The target is a bacterial protein containing a DUF985 domain, and the binder is a 79-residue miniprotein of three helices.

Target sequence: MSAPEPALPDDARRIVDTLGMQPHPEGGWYVETLRDPDPAGGRDRSTAIYYLLATGEHSHWHRVDAVEIWHWHAGSPLDLGVSVDGQSATTLLLGPDLANGQLPQGIVPEGAWQSARSTGQWTLVGCTVAPGFHFEGFELAPPDWSPGQG

Starting binder sequence: NKREKAFKFYKKKFKTALKAVKRARKKIKKSHHHHDHDSDERQLKNLIDMFKMFYKQARKYAKNKDDLREILKELIKLL

The predicted pose of the binder on its target:
């Protein structure tokens, strides 16, 4: 099974088409909007993507060797899981409703485990990584793994 | 079991990444504009690195030589 099922809701599909997003092998849909090279060479200074998760799509527990910032943009609120030590996790509810405990931004420290899932039909976020994302520093946890559960 | 489940999980992931690599290579062959080529080459490198990462994780969870042979077949398709 290579792609999420079922098919995207109409408004999510319009977003995917408008932004030129493509399926992410990890899950969901993405498009890279920035890769900011270091003029001195070496690792990029930052990267940014748009990322869309629909019902049933899950950004499974993974970690990167850089700080990552999630920016809620549209749709339902997003559950962002964060685990610094792999033993316990906090959940941040990303969304626009400040009065009810949502925040549109979530910060994942370097090396912390993170996961994400829309709380509704779909969520569009931006994800910024600094220094820039590279798969050499990326690790996807085995299926069924979650913090504290092995 | 957990090891076999993890192997299948990472195998699925690197097979998806391989398809993305093939699409990216095809796009580069169709494009001859320099600025398109630079962006497409960076995307291709990123996808190849993603494939390598998932291949490494699948190999870690392979149980036997049959599993290793299976994922080697997929690696050869990258070449």

The site draws on the strands and loops of two stretches of the target, roughly Gln22 to Arg35 and Phe135 to Asp144, together with His60. The binder faces it with its first two helices. All structures and binding outcomes here are computed, and none has been measured. Each mutant is compared with its parent, the best design up to that point. Edited residues always belong to the binder, and the residues they touch belong to the target.

The first edit, Tyr10→Phe, changes a helix 1 residue that only grazes the target's Leu140, Ala141 and Pro142. Introducing it raises the predicted affinity, and the mutant becomes the parent. Phe10 packs against Leu140 and Pro142 as the pose shifts. The binder's Lys60 gains a salt bridge to Glu139, while its Lys13 and Thr16 lose contacts. Without the hydroxyl, the ring may settle more readily on this nonpolar patch.

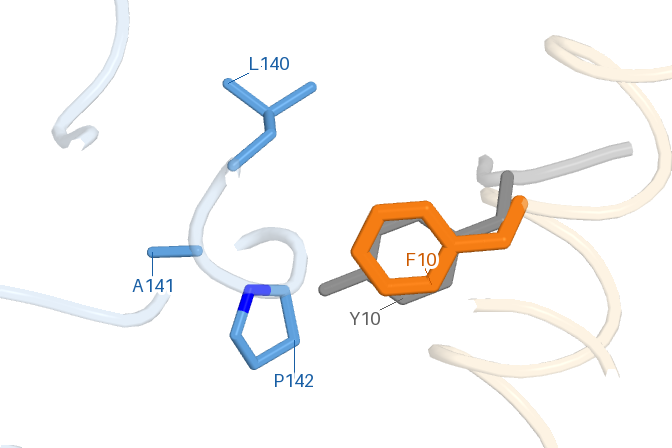
Tyr10→Phe, with the old side chain in gray, the new one in orange and the target's Leu140, Ala141 and Pro142 in blue. Throughout, dashed lines are the polar contacts of just the one model drawn; the text follows the consensus of the predictions, so the two can differ.

Lys19→Gly removes a helix 1 side chain that has no lasting contact with the target. The edit is predicted to be neutral, and the parent stands. Gly19 makes no contact either. The salt bridge from the binder's Lys60 disappears, which suggests that it contributes little.

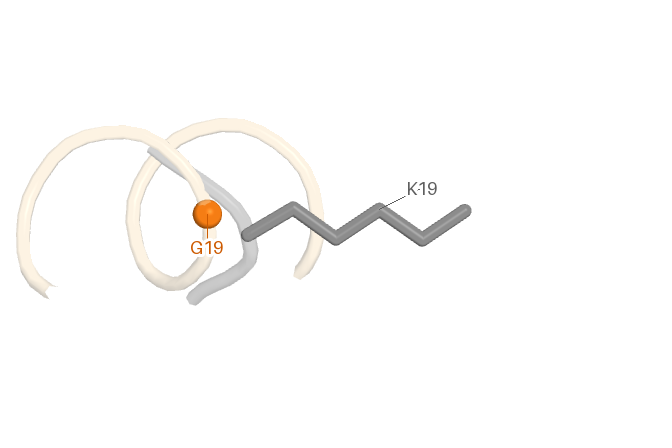
Lys19→Gly, with no target residue near enough to draw.

The next mutant pairs Lys5→Arg in helix 1 with Met53→Tyr in helix 2. Lys5 lies against Pro143 and forms a salt bridge with Asp144, while Met53 rests on Phe135 and Phe138. This sequence is expected to bind more tightly and becomes the parent. Arg5 keeps the salt bridge, and Tyr53 keeps both phenylalanine contacts while hydrogen-bonding to the backbone of Leu140. The pose shifts again, and the binder's Gln57 gives up its own bond to that backbone. Tyrosine plausibly suits an aromatic surface with a polar edge, but the credit cannot be divided between the edits.

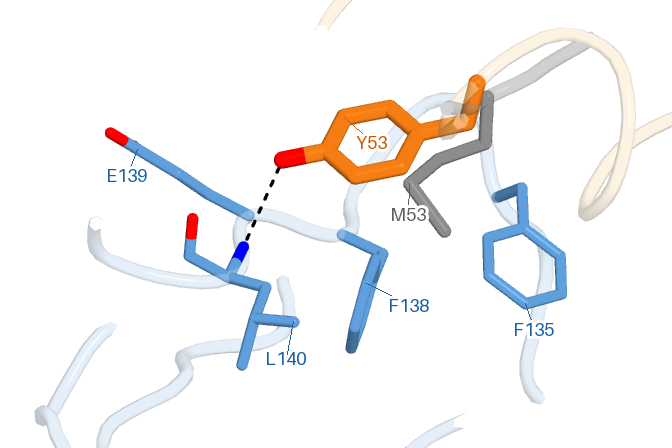
Met53→Tyr beside the target's Phe135, Phe138, Glu139 and Leu140.

Ala17→Tyr enlarges a helix 1 residue that just reaches Pro25. The edit lowers the predicted affinity and is dropped. Tyr17 does pack on Pro25, but the binder's Phe9, Phe10 and Lys13 lose their packing on His60, Leu140 and Pro25, respectively. The large ring may hold the helix away from its other partners.

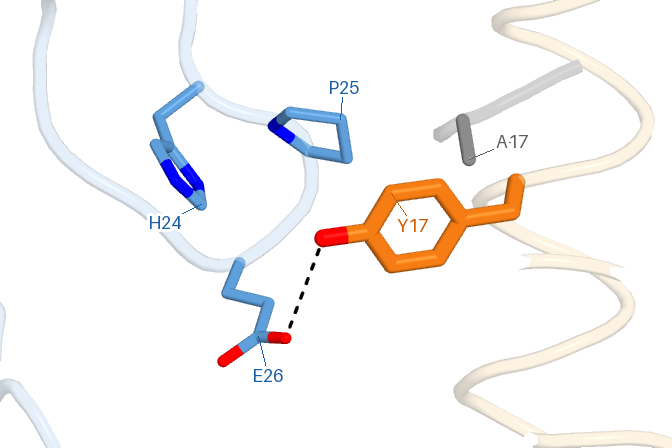
Ala17→Tyr beside the target's His24, Pro25 and Glu26.

Phe10→Tyr restores the hydroxyl to the ring lying on Leu140 and Pro142, and Asn46→Val replaces a helix 2 residue resting on Phe135. Together they are predicted to be neutral, so neither is kept. Val46 still contacts Phe135. Tyr10 now packs as phenylalanine does and also hydrogen-bonds to the backbone of Leu140 and Ala141. The hydroxyl seems tolerable in this pose, where it finds partners, although the valine could mask its effect.

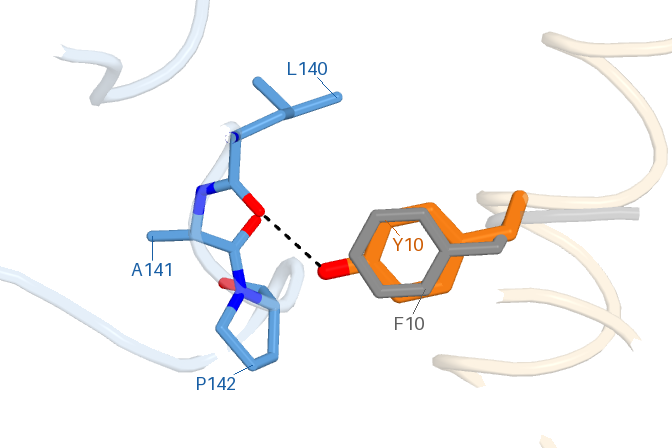
Phe10→Tyr beside the target's Leu140, Ala141 and Pro142.

Ala6→Lys alters a helix 1 residue that brushes Pro142 and Pro143, while Phe54→Trp enlarges a helix 2 ring seated on Phe138 and Leu140. This sequence is expected to bind far more loosely and is discarded. Lys6 packs on Pro142, and Trp54 on Glu26 and Leu140. The binder's Phe9, Phe10 and Lys13 each lose a contact. Added bulk probably unseats helix 1, though this mutant alone cannot show which edit is responsible.

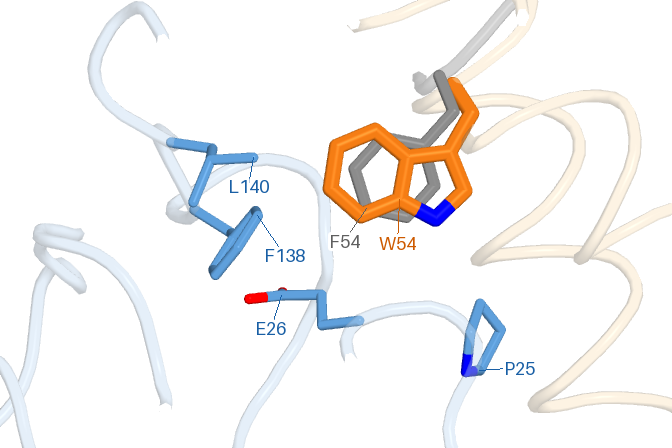
Phe54→Trp among the target's Pro25, Glu26, Phe138 and Leu140.

Gln43→Met changes a helix 2 residue in faint contact with Gln22 and Tyr30. Predicted affinity holds steady, and the parent is retained. Met43 only skims Tyr30, apparently burying too little surface for its nonpolar character to matter.

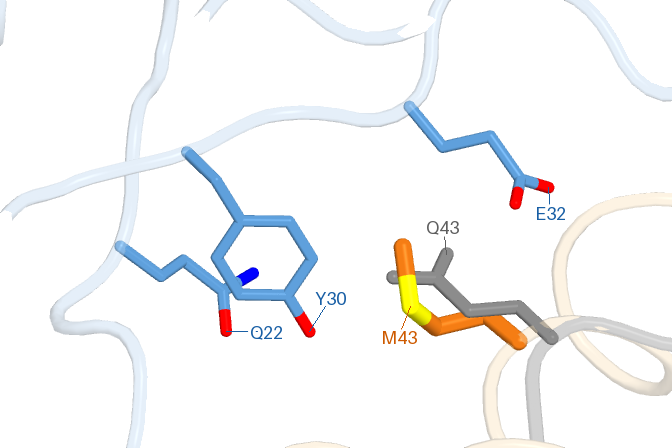
Gln43→Met near the target's Gln22, Tyr30 and Glu32.

Phe10→Arg puts a charged side chain in place of the ring on Leu140 and Pro142. The edit is predicted to be detrimental and is not kept. Arg10 makes only glancing contact with the patch, and the binder's Lys13 and Asp49 each lose an interaction. New hydrogen bonds from its Arg23 and Asn46 do not compensate. A flexible, charged group is probably a poor cover for leucine and proline.

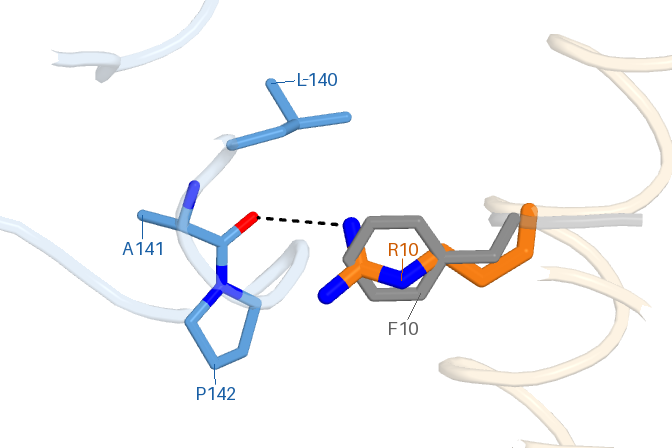
Phe10→Arg beside the target's Leu140, Ala141 and Pro142.

Phe54→Trp is next made alone, again replacing the ring on Phe138 and Leu140. The mutant is expected to bind far more loosely and is set aside. Trp54 retains both partners and reaches Pro25 and Glu26, while the binder's Phe9 again leaves His60. Tryptophan is thus enough to cause a large loss without Lys6. Its extra contacts do not explain this, but the indole may be too large for the space between the two stretches of the site.

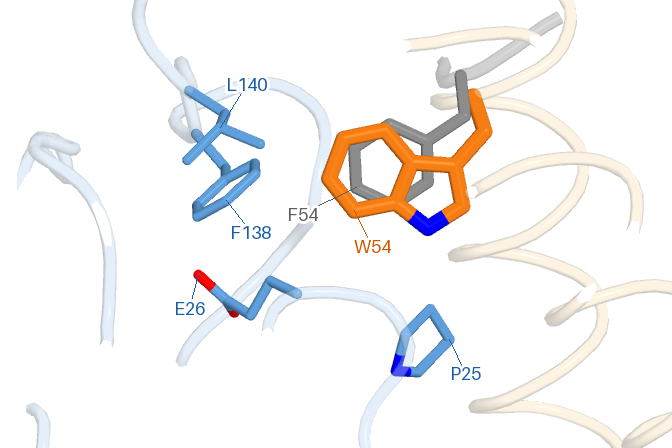
Phe54→Trp as a lone edit, with the target's Pro25, Glu26, Phe138 and Leu140.

Phe9→His and Tyr53→Arg replace two rings, the first on His60, Leu140 and Pro143, the second on Phe135 and Phe138 and bonded to the Leu140 backbone. Introducing them lowers the predicted affinity, and the parent stays. His9 keeps only Pro143. Arg53 packs on Phe138 and hydrogen-bonds to the backbone of Phe135, Glu136 and Phe138, while the binder's Lys13 loses contacts with Pro25 and Glu26. The new bonds seem not to repay the lost nonpolar packing, though either edit could be the cause.

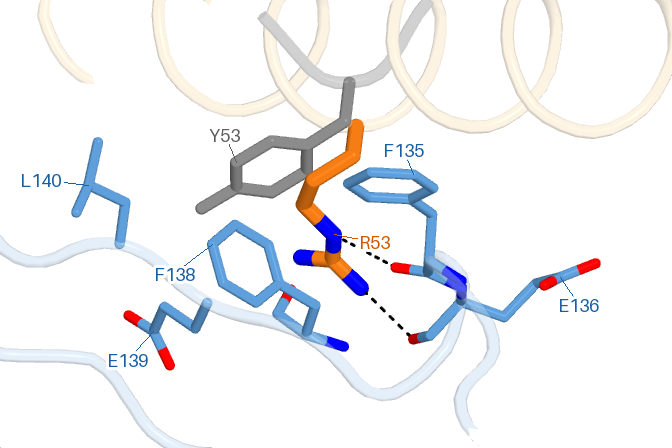
Tyr53→Arg beside the target's Phe135, Glu136, Phe138 and Leu140.

Thr16→Phe changes a helix 1 residue that rests on Pro25, and Arg42→Gln a helix 2 residue that lies against Arg35. The pair is predicted to be beneficial, and this mutant becomes the parent. Phe16 spreads across Pro23, His24 and Pro25, while Gln42 stays against Arg35. The binder's Gln43 and Asn46 gain hydrogen bonds to Tyr30 and Glu32, although its Phe9 and Lys13 each lose a contact. Aromatic rings pack well on prolines, and glutamine removes a positive charge beside the target's arginine, so either edit or both may help.

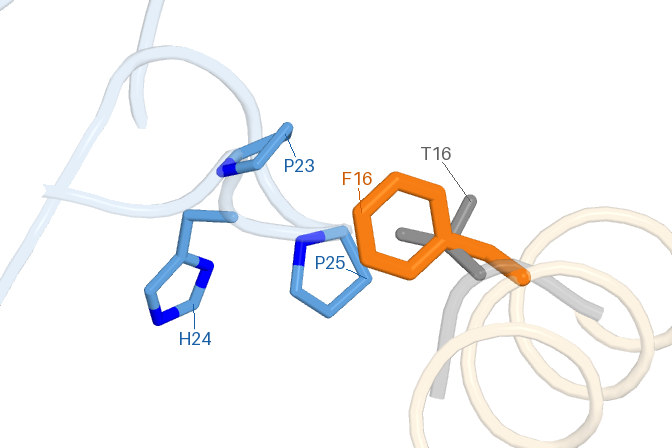
Thr16→Phe beside the target's Pro23, His24 and Pro25.

Asn46→Val now replaces a residue hydrogen-bonded to Glu32 and Arg35, and comes with Ile76→Leu in helix 3, away from the target. The sequence is expected to bind about as tightly as the parent, which is kept. Val46 only grazes Arg35 and Phe135, Leu76 makes no contact, and the binder's Gln43 loses its bond to Tyr30. These hydrogen bonds may be worth little more than the bonds to water that they replace.

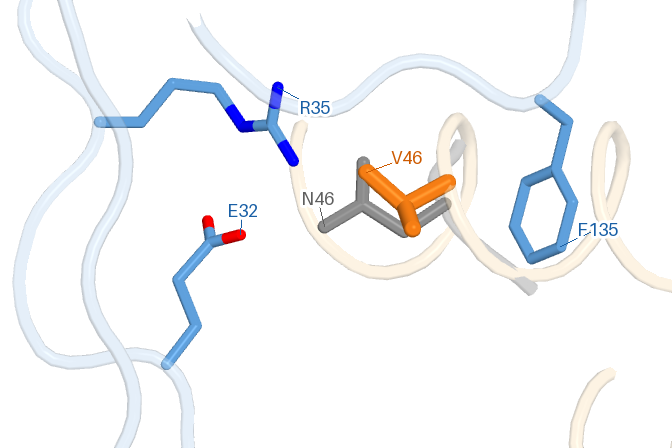
Asn46→Val near the target's Glu32, Arg35 and Phe135.

Asp36→Asn removes a charge from a binder loop, at a position with no stable target contact. The edit leaves the predicted affinity much the same and is not adopted. Asn36 also stays clear of the target, so the charge is probably too remote to matter.

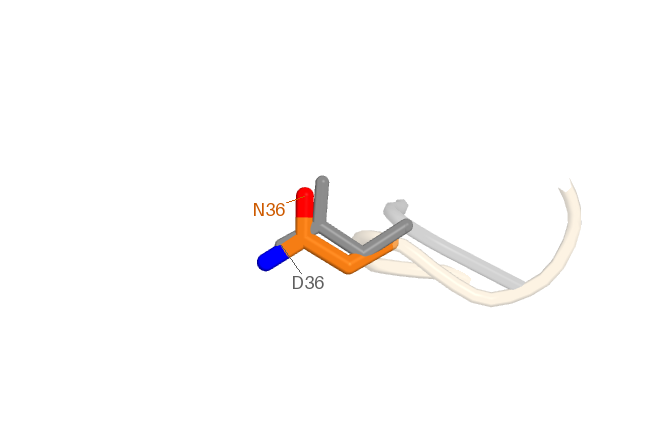
Asp36→Asn, with no target residue close enough to show.

Ala20→Met in helix 1 and Lys77→Ala in helix 3 change two residues with no persistent target contact. They are predicted to be neutral, and the parent stands. Met20 reaches Gln22, Ala77 remains out of contact, and the binder's Gln43 loses its bond to Tyr30. Packing on a polar residue at the rim seems to add little.

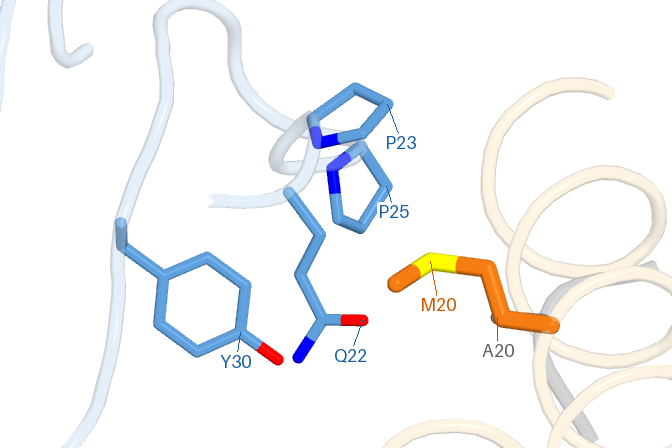
Ala20→Met near the target's Gln22, Pro23, Pro25 and Tyr30.

Lys13→Arg in helix 1 is combined with Asn46→Val. Lys13 packs on Pro25 and Leu140 and hydrogen-bonds to the Pro25 backbone, while Asn46 bonds to Glu32 and Arg35. The mutant is expected to bind with roughly unchanged tightness and is not carried forward. Arg13 keeps only the packing on Pro25, and Val46 again makes scant contact. A long, flexible, positive side chain may matter more at position 13 than its exact contacts.

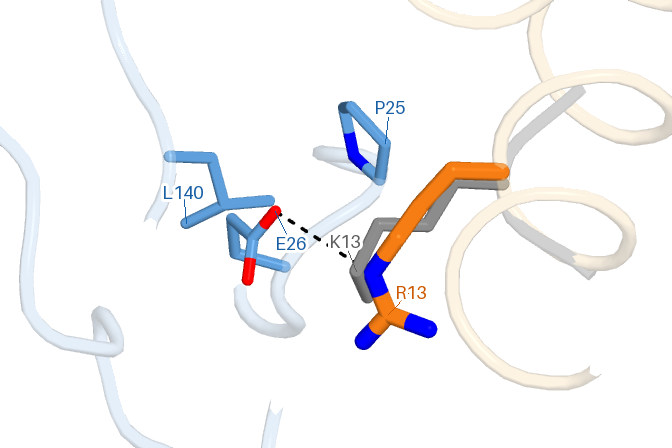
Lys13→Arg beside the target's Pro25, Glu26 and Leu140.

Phe10→Gln and Phe16→Glu replace the ring on Leu140 and Pro142 and the ring spanning Pro23 to Pro25. Introducing them sharply lowers the predicted affinity, and both are dropped. Gln10 has no lasting contact, and Glu16 keeps only Pro25. Helix 1 loses nonpolar cover on both stretches of the site, which likely accounts for the size of the fall, although each edit's share is unknown.

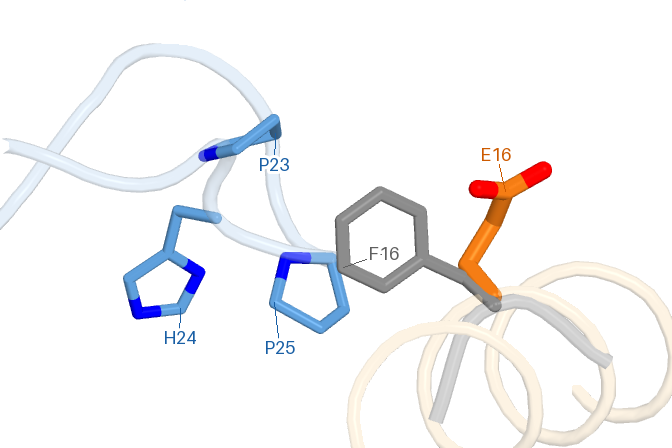
Phe16→Glu beside the target's Pro23, His24 and Pro25.

Arg5→Leu replaces the salt-bridge partner of Asp144, and Lys13→Trp the lysine lying on Pro25 and Leu140. The pair is predicted to be detrimental, so the parent remains. Leu5 just brushes Pro143, and the binder's Lys2 takes over the salt bridge. Trp13 packs on His24, Pro25, Glu26 and Leu140 but lacks the backbone hydrogen bond, and the binder's Phe16 loses His24. Crowding by the indole or the loss of two positive charges near acidic residues could be responsible.

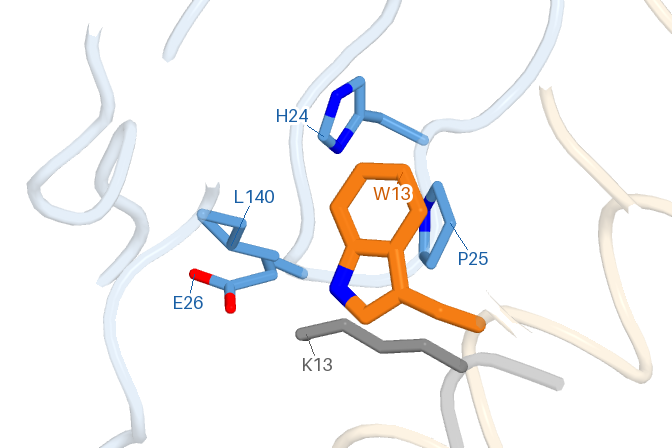
Lys13→Trp among the target's His24, Pro25, Glu26 and Leu140.

Leu47→Phe enlarges a helix 2 residue in slight contact with Tyr30. The sequence is expected to bind about as tightly as before, and the edit is not kept. Phe47 packs on Gln22, while the binder's Gln43 loses its bond to Tyr30. As with Met20, reaching this polar rim appears to bring little.

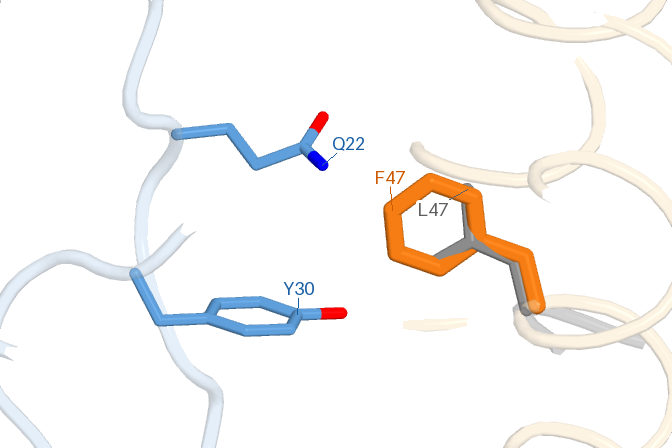
Leu47→Phe near the target's Gln22 and Tyr30.

Asn64→Thr alters a binder loop residue with no regular target contact. Predicted affinity is essentially unchanged, and the parent is retained. Thr64 makes no contact either, as befits a position outside the interface.

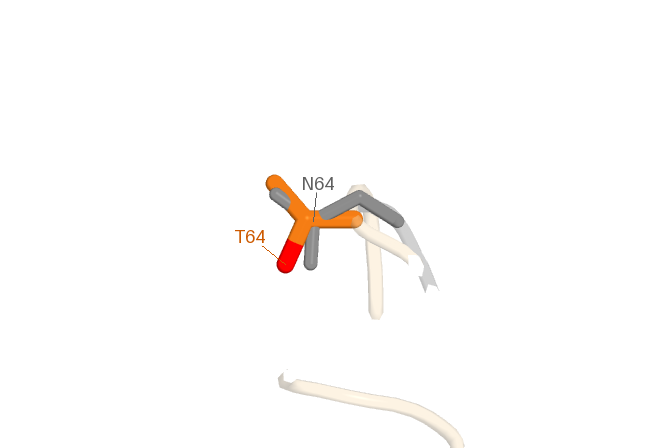
Asn64→Thr, with no target residue near enough to draw.

The best design carries Lys5→Arg, Tyr10→Phe, Thr16→Phe, Arg42→Gln and Met53→Tyr. It is predicted to bind far better than the starting design, and its interface is modelled with confidence.

Final binder sequence: NKRERAFKFFKKKFKFALKAVKRARKKIKKSHHHHDHDSDEQQLKNLIDMFKYFYKQARKYAKNKDDLREILKELIKLL

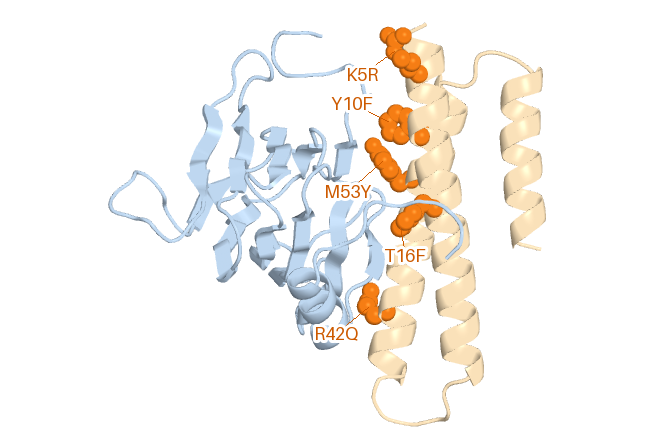
The final complex, with the target in pale blue, the binder in pale orange and the side chains that differ from the start as orange spheres.

The predictions favor a binder that covers both stretches of the site with well-fitted aromatic rings. On helix 1, Phe9 and Phe10 cover the target's Leu140, Pro142 and Pro143, and Phe16 covers Pro23 to Pro25. On helix 2, Tyr53 lies on the target's Phe135 and Phe138 and bonds to the Leu140 backbone, Met50 spans Pro25 and Phe135, and Phe54 joins Pro25 to Leu140. Around this core, the favored designs have long, positive side chains at binder positions 5 and 13, near the target's Asp144 and Glu26, and a neutral glutamine at position 42 beside its Arg35. The hydrogen bonds from the binder's Gln43 and Asn46 appear dispensable, and the edits tried in the loops and helix 3 make little difference.

The predictions disfavor replacing the core rings with polar or charged groups, shown most directly by arginine at position 10. They also disfavor excess bulk, above all tryptophan at position 54, but also tyrosine at 17 and possibly tryptophan at 13. Each of these larger rings makes new contacts in a design predicted to bind more weakly, so a side chain is best judged by its fit to the whole interface.